# Side-chain changes in a minibinder against a STAS domain protein

The target was a STAS domain-containing protein from Mycobacteriales.

Target sequence: MSRAEFELQTGPEPTPVEVTVTGEVDASNVVDFDRSVRELPGERPMILHLSSVKYLDSAGFAALDRLFADNQIVIVLSPTSFMYRVAELMCMPIHHDVEAARRALRNGAG

Starting binder sequence: GVREHYERAQALFEKAKDPGSDVEAVEREIEVALGDTHRALKANMGDKAIKDALNAIIDSLLNMLLFLSNN

Modelled complex:
Amino acid sequence: MSRAEFELQTGPEPTPVEVTVTGEVDASNVVDFDRSVRELPGERPMILHLSSVKYLDSAGFAALDRLFADNQIVIVLSPTSFMYRVAELMCMPIHHDVEAARRALRNGAG
Amino acid sequence: GVREHYERAQALFEKAKDPGSDVEAVEREIEVALGDTHRALKANMGDKAIKDALNAIIDSLLNMLLFLSNN
Repeated sequence: MSRAEFELQTGPEPTPVEVTVTGEVDASNVVDFDRSVRELPGERPMILHLSSVKYLDSAGFAALDRLFADNQIVIVLSPTSFMYRVAELMCMPIHHDVEAARRALRNGAG
Repeated sequence: GVREHYERAQALFEKAKDPGSDVEAVEREIEVALGDTHRALKANMGDKAIKDALNAIIDSLLNMLLFLSNN
């Protein structure tokens, strides 16, 4: 009953696919989180929007690092969100808006 | 080392519980501790016991931030 829960909501754009993450990711559900992201249909990397995530522990951050390293995602976080400051302190590679992320993916695809 | 990071986190936990504390000031102290502890984690990637201890401290600091943000 105390297991953390998350949701993934895929946006309408097909390339790149944008995914909004809500809820919490921690050690209790991080394996499910990683698998769910990797199983989403569509071209990689996908844009993961984290501004609505309520909590990540060290396992959650490690999973995001692995997904980024495996070319599965790039991350967007609004500079006004609480999680932006935490992500900066944890040295996560983040984009402050979706247009910056799209630009990075277009340049990296070449 | 790890002991110093642990002791700082303990002190911050006590401040976070104290209703007389300045919440915003305590939050900034926790953020500094988080950055320092994460840097220590990166410097010790080859030692599992140290990594596990530092991750536990990081999780404690993250929980304190969440706790204070809900107050």

All structures and effects on binding were computed, and none was measured.

## Round 1: D59M

Relative to the starting design, D59M lowered predicted affinity. Asp59, on the binder's third helix, had made hydrogen bonds to the target's Ser58, including its backbone, despite lying near the like-charged Asp57. Methionine instead lay against the target's Asp57, Phe61 and Met90, and the binder docked differently. Losing the hydrogen bonds seemed to outweigh any relief from charge repulsion.

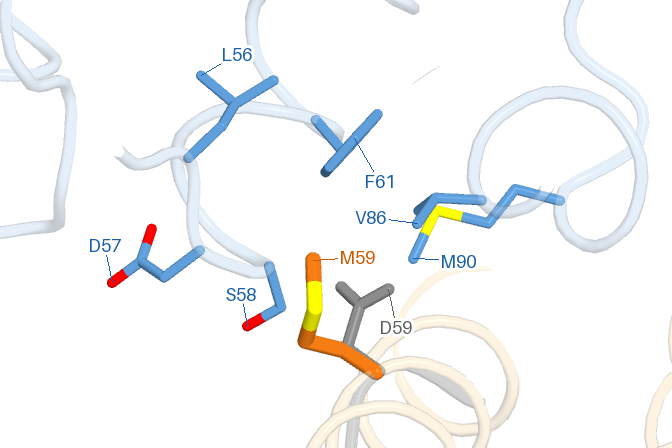
D59M, with the old binder laid onto the new pose, the old side chain gray, the new one orange, and target residues Leu56, Asp57, Ser58, Phe61, Val86 and Met90 blue. Each close-up shows one of several predicted models, with close polar atoms joined by dashes; the discussion ignores those that don't recur across predictions.

## Round 2: T37A

T37A was predicted to impair binding. Neither threonine nor alanine at this site on the binder's second helix made steady contact with the target, so the contacts did not explain the loss.

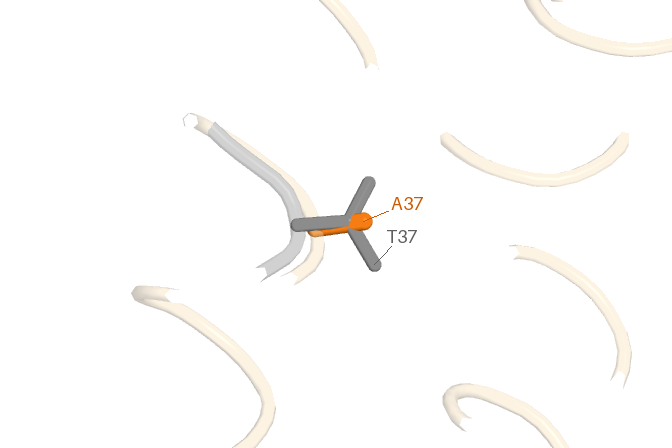
T37A, with no target residue close enough to be drawn.

## Round 3: L65V

Against the target, L65V made for a far worse binder in the prediction. Leu65, on the binder's third helix, had rested against the target's Phe82, and with valine the binder could not be placed reliably. A shorter, β-branched side chain may have failed to reach the aromatic ring, and may also have suited the helix less well.

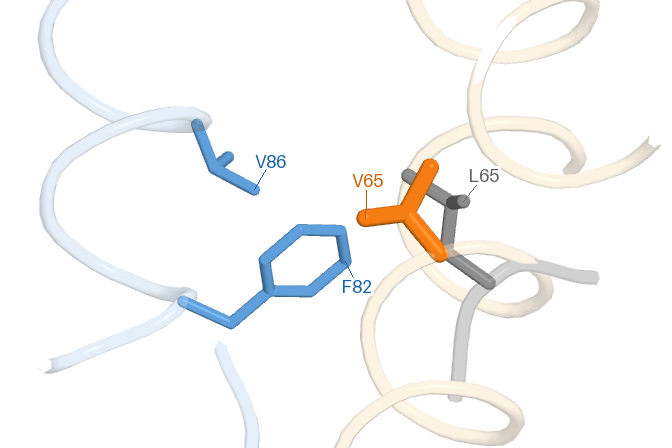
L65V, with target residues Phe82 and Val86.

## Round 4: L34W

The L34W variant was modelled to bind far worse. Leu34, on the binder's second helix, had nestled against Leu89 and Met90 on a target helix. Tryptophan gave no dependable complex, perhaps because its large ring system did not fit this hydrophobic spot.

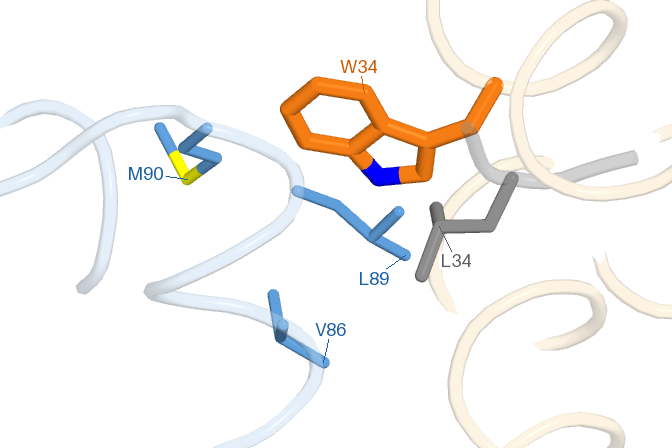
L34W, with target residues Val86, Leu89 and Met90.

## Round 5: D59E

The D59E variant bound far worse, according to the prediction. Where the binder's Asp59 had hydrogen-bonded to the target's Ser58, glutamate left the binding mode uncertain. It carried the same charge on a chain one methylene longer, which suggested that exact reach mattered here. The starting sequence remained the working design.

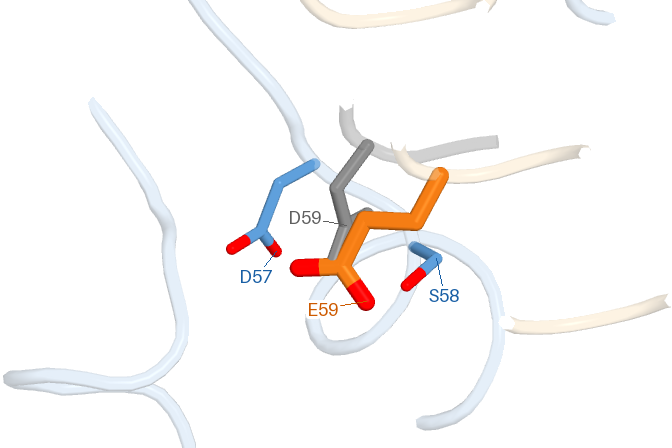
D59E, with target residues Asp57 and Ser58.

## Round 6: N63R

With the working design as the baseline, N63R raised predicted affinity and was carried forward. Asn63, on the binder's third helix, had hydrogen-bonded to Tyr55 in a target loop, whereas arginine packed against that tyrosine. Its long chain and flat, positively charged tip may have suited the aromatic ring well enough to repay the lost bond.

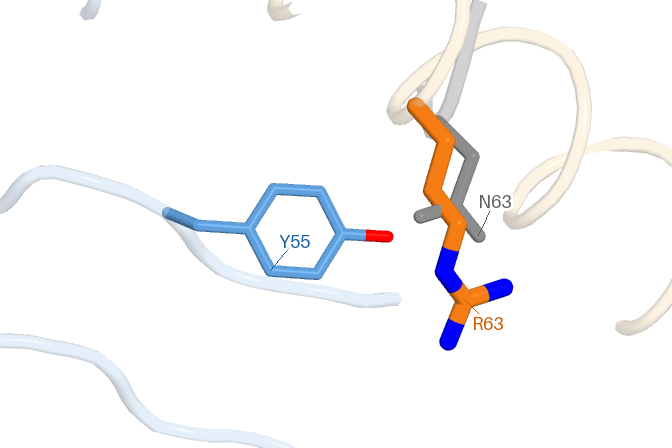
N63R, with target residue Tyr55.

## Round 7: T37S

T37S impaired computed binding and was dropped. Like threonine, serine had no lasting contact with the target. Since serine kept the hydroxyl and both it and alanine fell short, threonine's methyl group may have supported the binder's own packing.

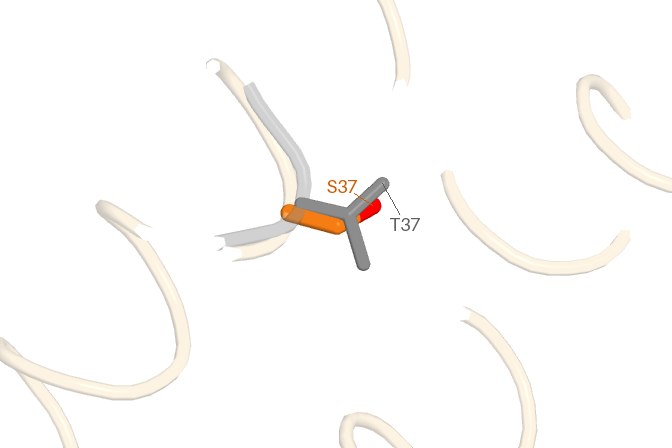
T37S, with no target residue near enough to be shown.

## Round 8: E31D

E31D made for a worse predicted binder. Glu31, on the binder's second helix, had formed a salt bridge with the target's Arg85 and leaned on Leu89. Aspartate kept both interactions and also packed against Arg85, but a contact between the binder's Ser69 and the target's Phe82 disappeared. Holding the bridge with a shorter side chain may have shifted the binder.

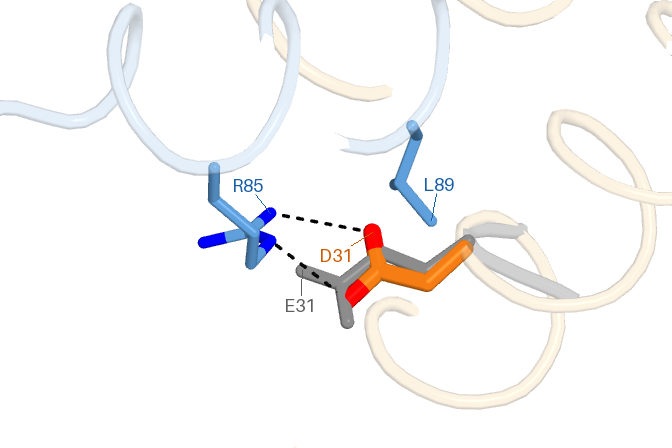
E31D, with target residues Arg85 and Leu89.

## Round 9: I30V

The I30V variant was predicted to bind the target better, and the change joined N63R in the working design. Neither residue at this second-helix position touched the target consistently. Removing one methyl group might have adjusted how the binder's helices sat together, but the contacts offered no explanation.

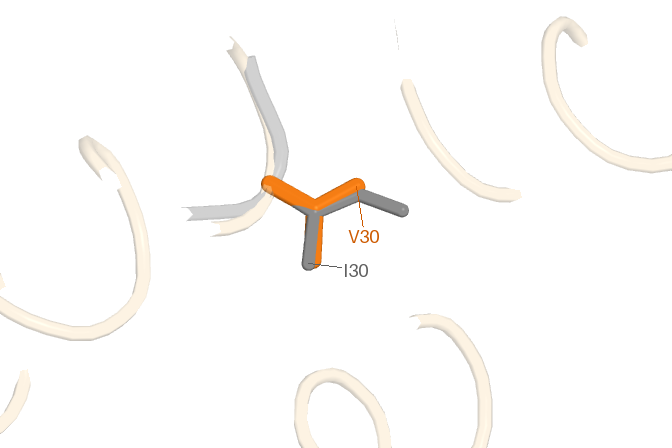
I30V, with no target residue close enough to be drawn.

## Round 10: D59H

The D59H variant bound far worse, as modelled. The binder's Asp59 had lain against the target's Asp57 while hydrogen-bonding to Ser58, and histidine yielded no trustworthy arrangement. Although imidazole can form hydrogen bonds, the ring presumably could not reproduce the geometry of the small carboxylate.

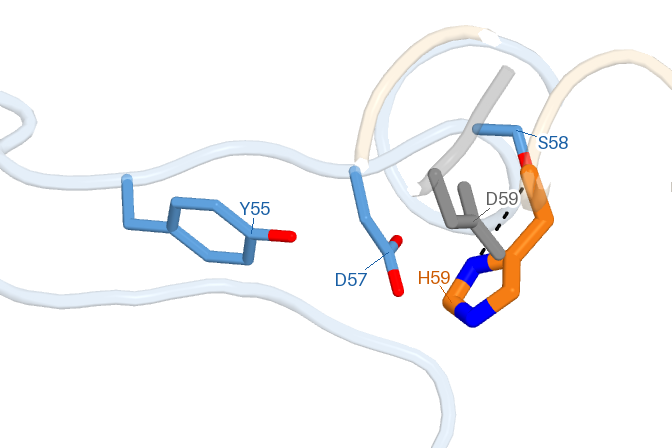
D59H, with target residues Tyr55, Asp57 and Ser58.

## Round 11: R63K

R63K kept predicted affinity at about the level of the working design, so arginine stayed. Lysine lay along the target's Tyr55, as arginine had. This suggested that a long, positively charged side chain was sufficient, with no special need for the guanidinium group.

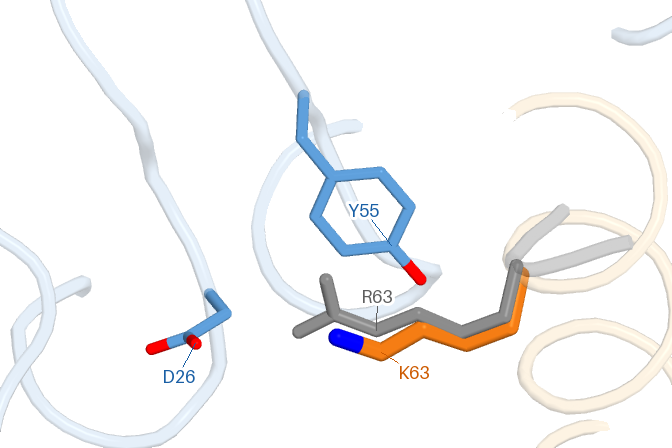
R63K, with target residues Asp26 and Tyr55.

## Round 12: D59Y

D59Y was predicted to impair binding severely. With a bulky aromatic ring replacing the aspartate that met the target's Asp57 and Ser58, the binder found no convincing placement. Together with methionine, glutamate and histidine, tyrosine pointed to a site that needed a short hydrogen-bond acceptor.

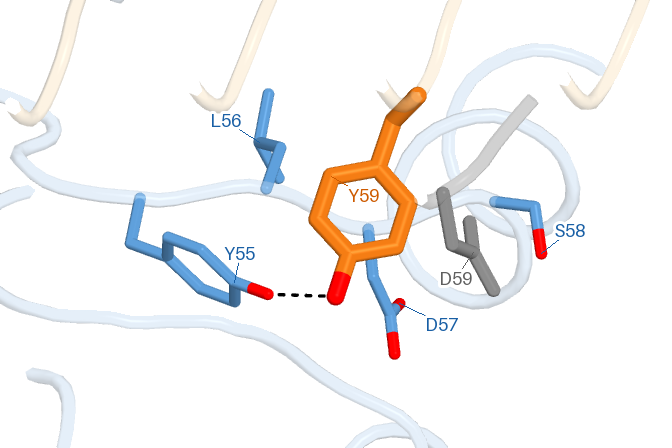
D59Y, with target residues Tyr55, Leu56, Asp57 and Ser58.

## Round 13: R63I

Against the target, R63I made for a worse binder in the computation. Isoleucine still touched the target's Tyr55, so contact with the ring was apparently not enough. It lacked the length and positive charge shared by arginine and lysine, and either could have mattered.

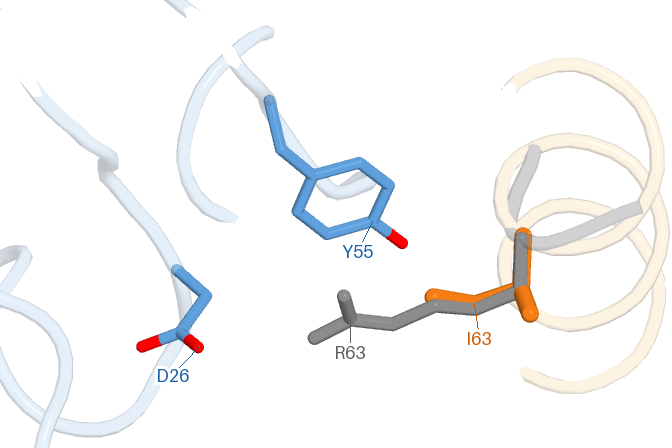
R63I, with target residues Asp26 and Tyr55.

## Round 14: E27T

The E27T variant was modelled to bind better, and the change entered the working design alongside I30V and N63R. Position 27, on the binder's second helix, had no steady partner on the target before or after. The change removed a negative charge, but the contacts did not reveal why it helped.

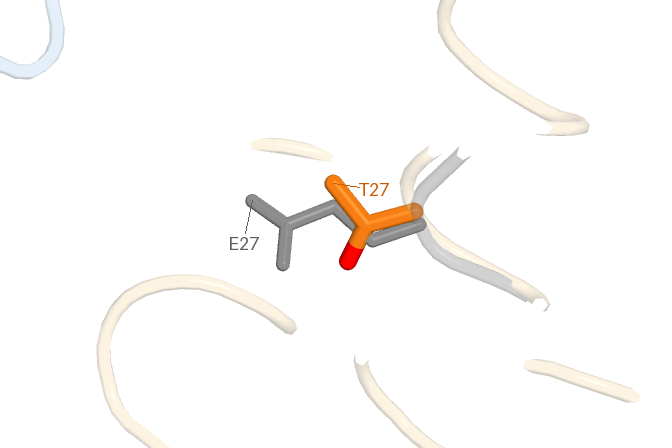
E27T, with no target residue near enough to be shown.

## Round 15: R63K

The R63K variant, now in a binder carrying Thr27, bound about equally in the prediction. Both arginine and lysine again rested on the target's Tyr55, supporting the view that they were nearly interchangeable here. The working design kept Arg63.

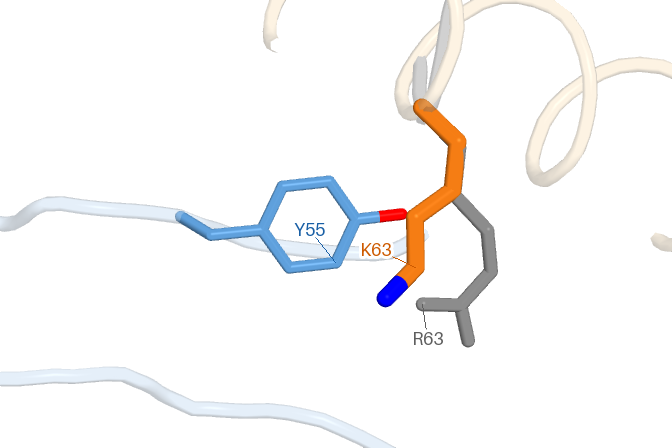
R63K, with target residue Tyr55.

## Round 16: L34E

Compared with the working design, L34E sharply lowered predicted affinity. Leucine had packed against the target's Leu89 and Met90, and with glutamate no reliable complex emerged. Burying a charge against these nonpolar side chains was probably costly. Taken with the tryptophan result, this implied that both size and hydrophobicity mattered.

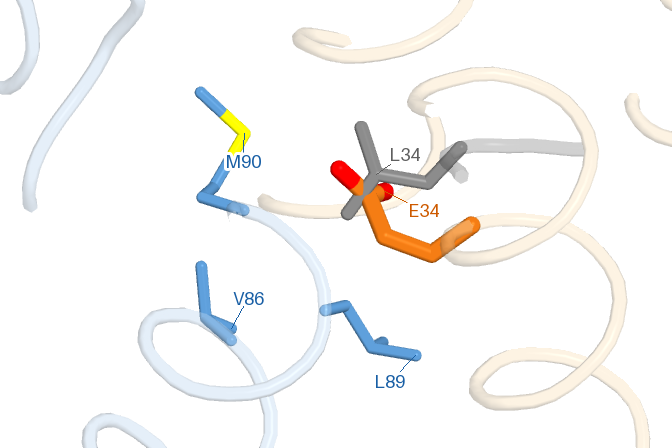
L34E, with target residues Val86, Leu89 and Met90.

## Round 17: G35A

G35A made no appreciable difference to computed binding and was not adopted. Gly35, on the binder's second helix, only grazed the target's Leu89, and so did alanine. The added methyl group seemed to be tolerated without gaining useful contact.

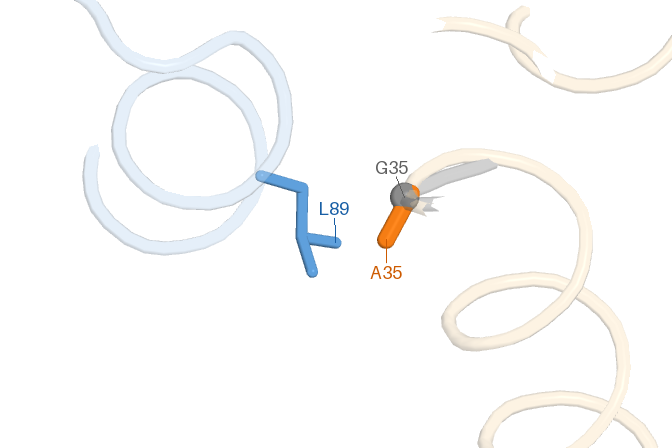
G35A, with target residue Leu89.

## Round 18: E31G

E31G made for a worse predicted binder. The binder's Glu31 had packed against the target's Arg85 and Leu89 and paired its charge with Arg85, whereas glycine merely brushed Leu89. The lost salt bridge and packing probably contributed, although aspartate had shown that a bridge alone did not suffice. Glycine may also have loosened the helix.

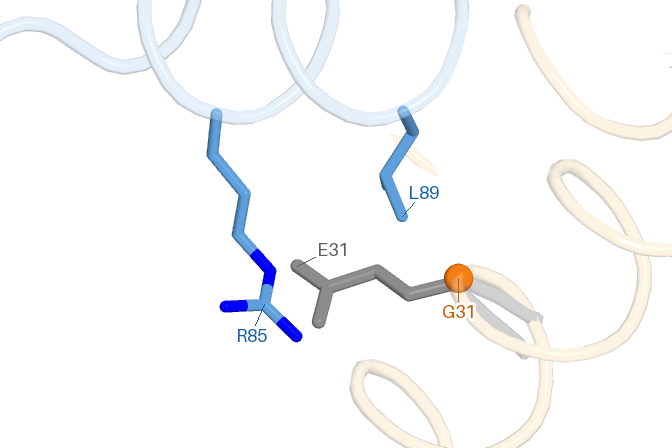
E31G, with target residues Arg85 and Leu89.

## The final design

The best design overall was E27T/I30V/N63R. It was predicted to bind far better than the starting design, and its interface was modelled with confidence.

Final binder sequence: GVREHYERAQALFEKAKDPGSDVEAVTREVEVALGDTHRALKANMGDKAIKDALNAIIDSLLRMLLFLSNN

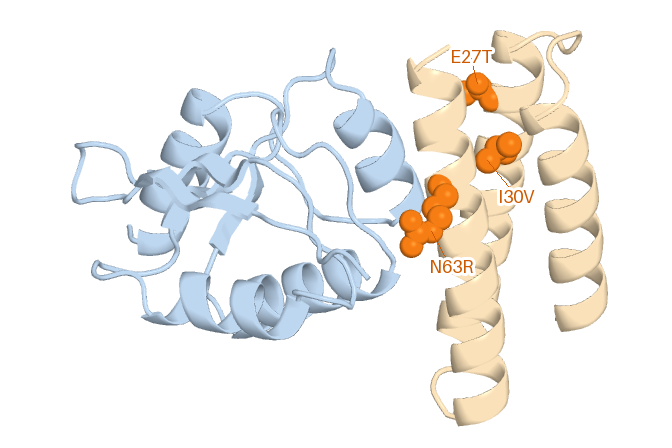
The whole final complex, with the target pale blue, the binder pale orange and the side chains changed by E27T/I30V/N63R as orange spheres.

## What this target wants from a binder

The predictions favored a largely hydrophobic face built from the binder's second and third helices. On the second, Leu34 covered the target's Leu89 and Met90, while the binder's His38 lay against the target's Met90 and Cys91 and hydrogen-bonded to the Met90 backbone. On the third, Ile58 met the target's Met90, and Leu62 met its Tyr55, Asp57 and Phe61. The binder's Leu65, Leu66 and Ser69 gathered around the target's Phe82, with Leu66 also reaching Tyr55. Of these binder positions, only 34 and 65 were varied, and both strongly favored leucine over the alternatives tried.

Among the polar positions, the predictions favored specific lengths and charges. Binder position 59 did best with aspartate hydrogen-bonding to the target's Ser58, even beside the negative Asp57. Position 31 favored glutamate, long enough to pair with the target's Arg85 while resting on Leu89. Position 63 favored a long, positive side chain, arginine or lysine, against the target's Tyr55. Away from direct contact, the binder's Thr27, Val30 and Thr37 were preferred, for reasons the contacts left open.

The predictions weighed most heavily against glutamate or an aromatic ring at binder position 59, tryptophan or a negative charge at 34, and shortening Leu65 to valine. They also disfavored methionine at 59, shorter side chains at 31, isoleucine at 63, and trimming Thr37 to serine or alanine.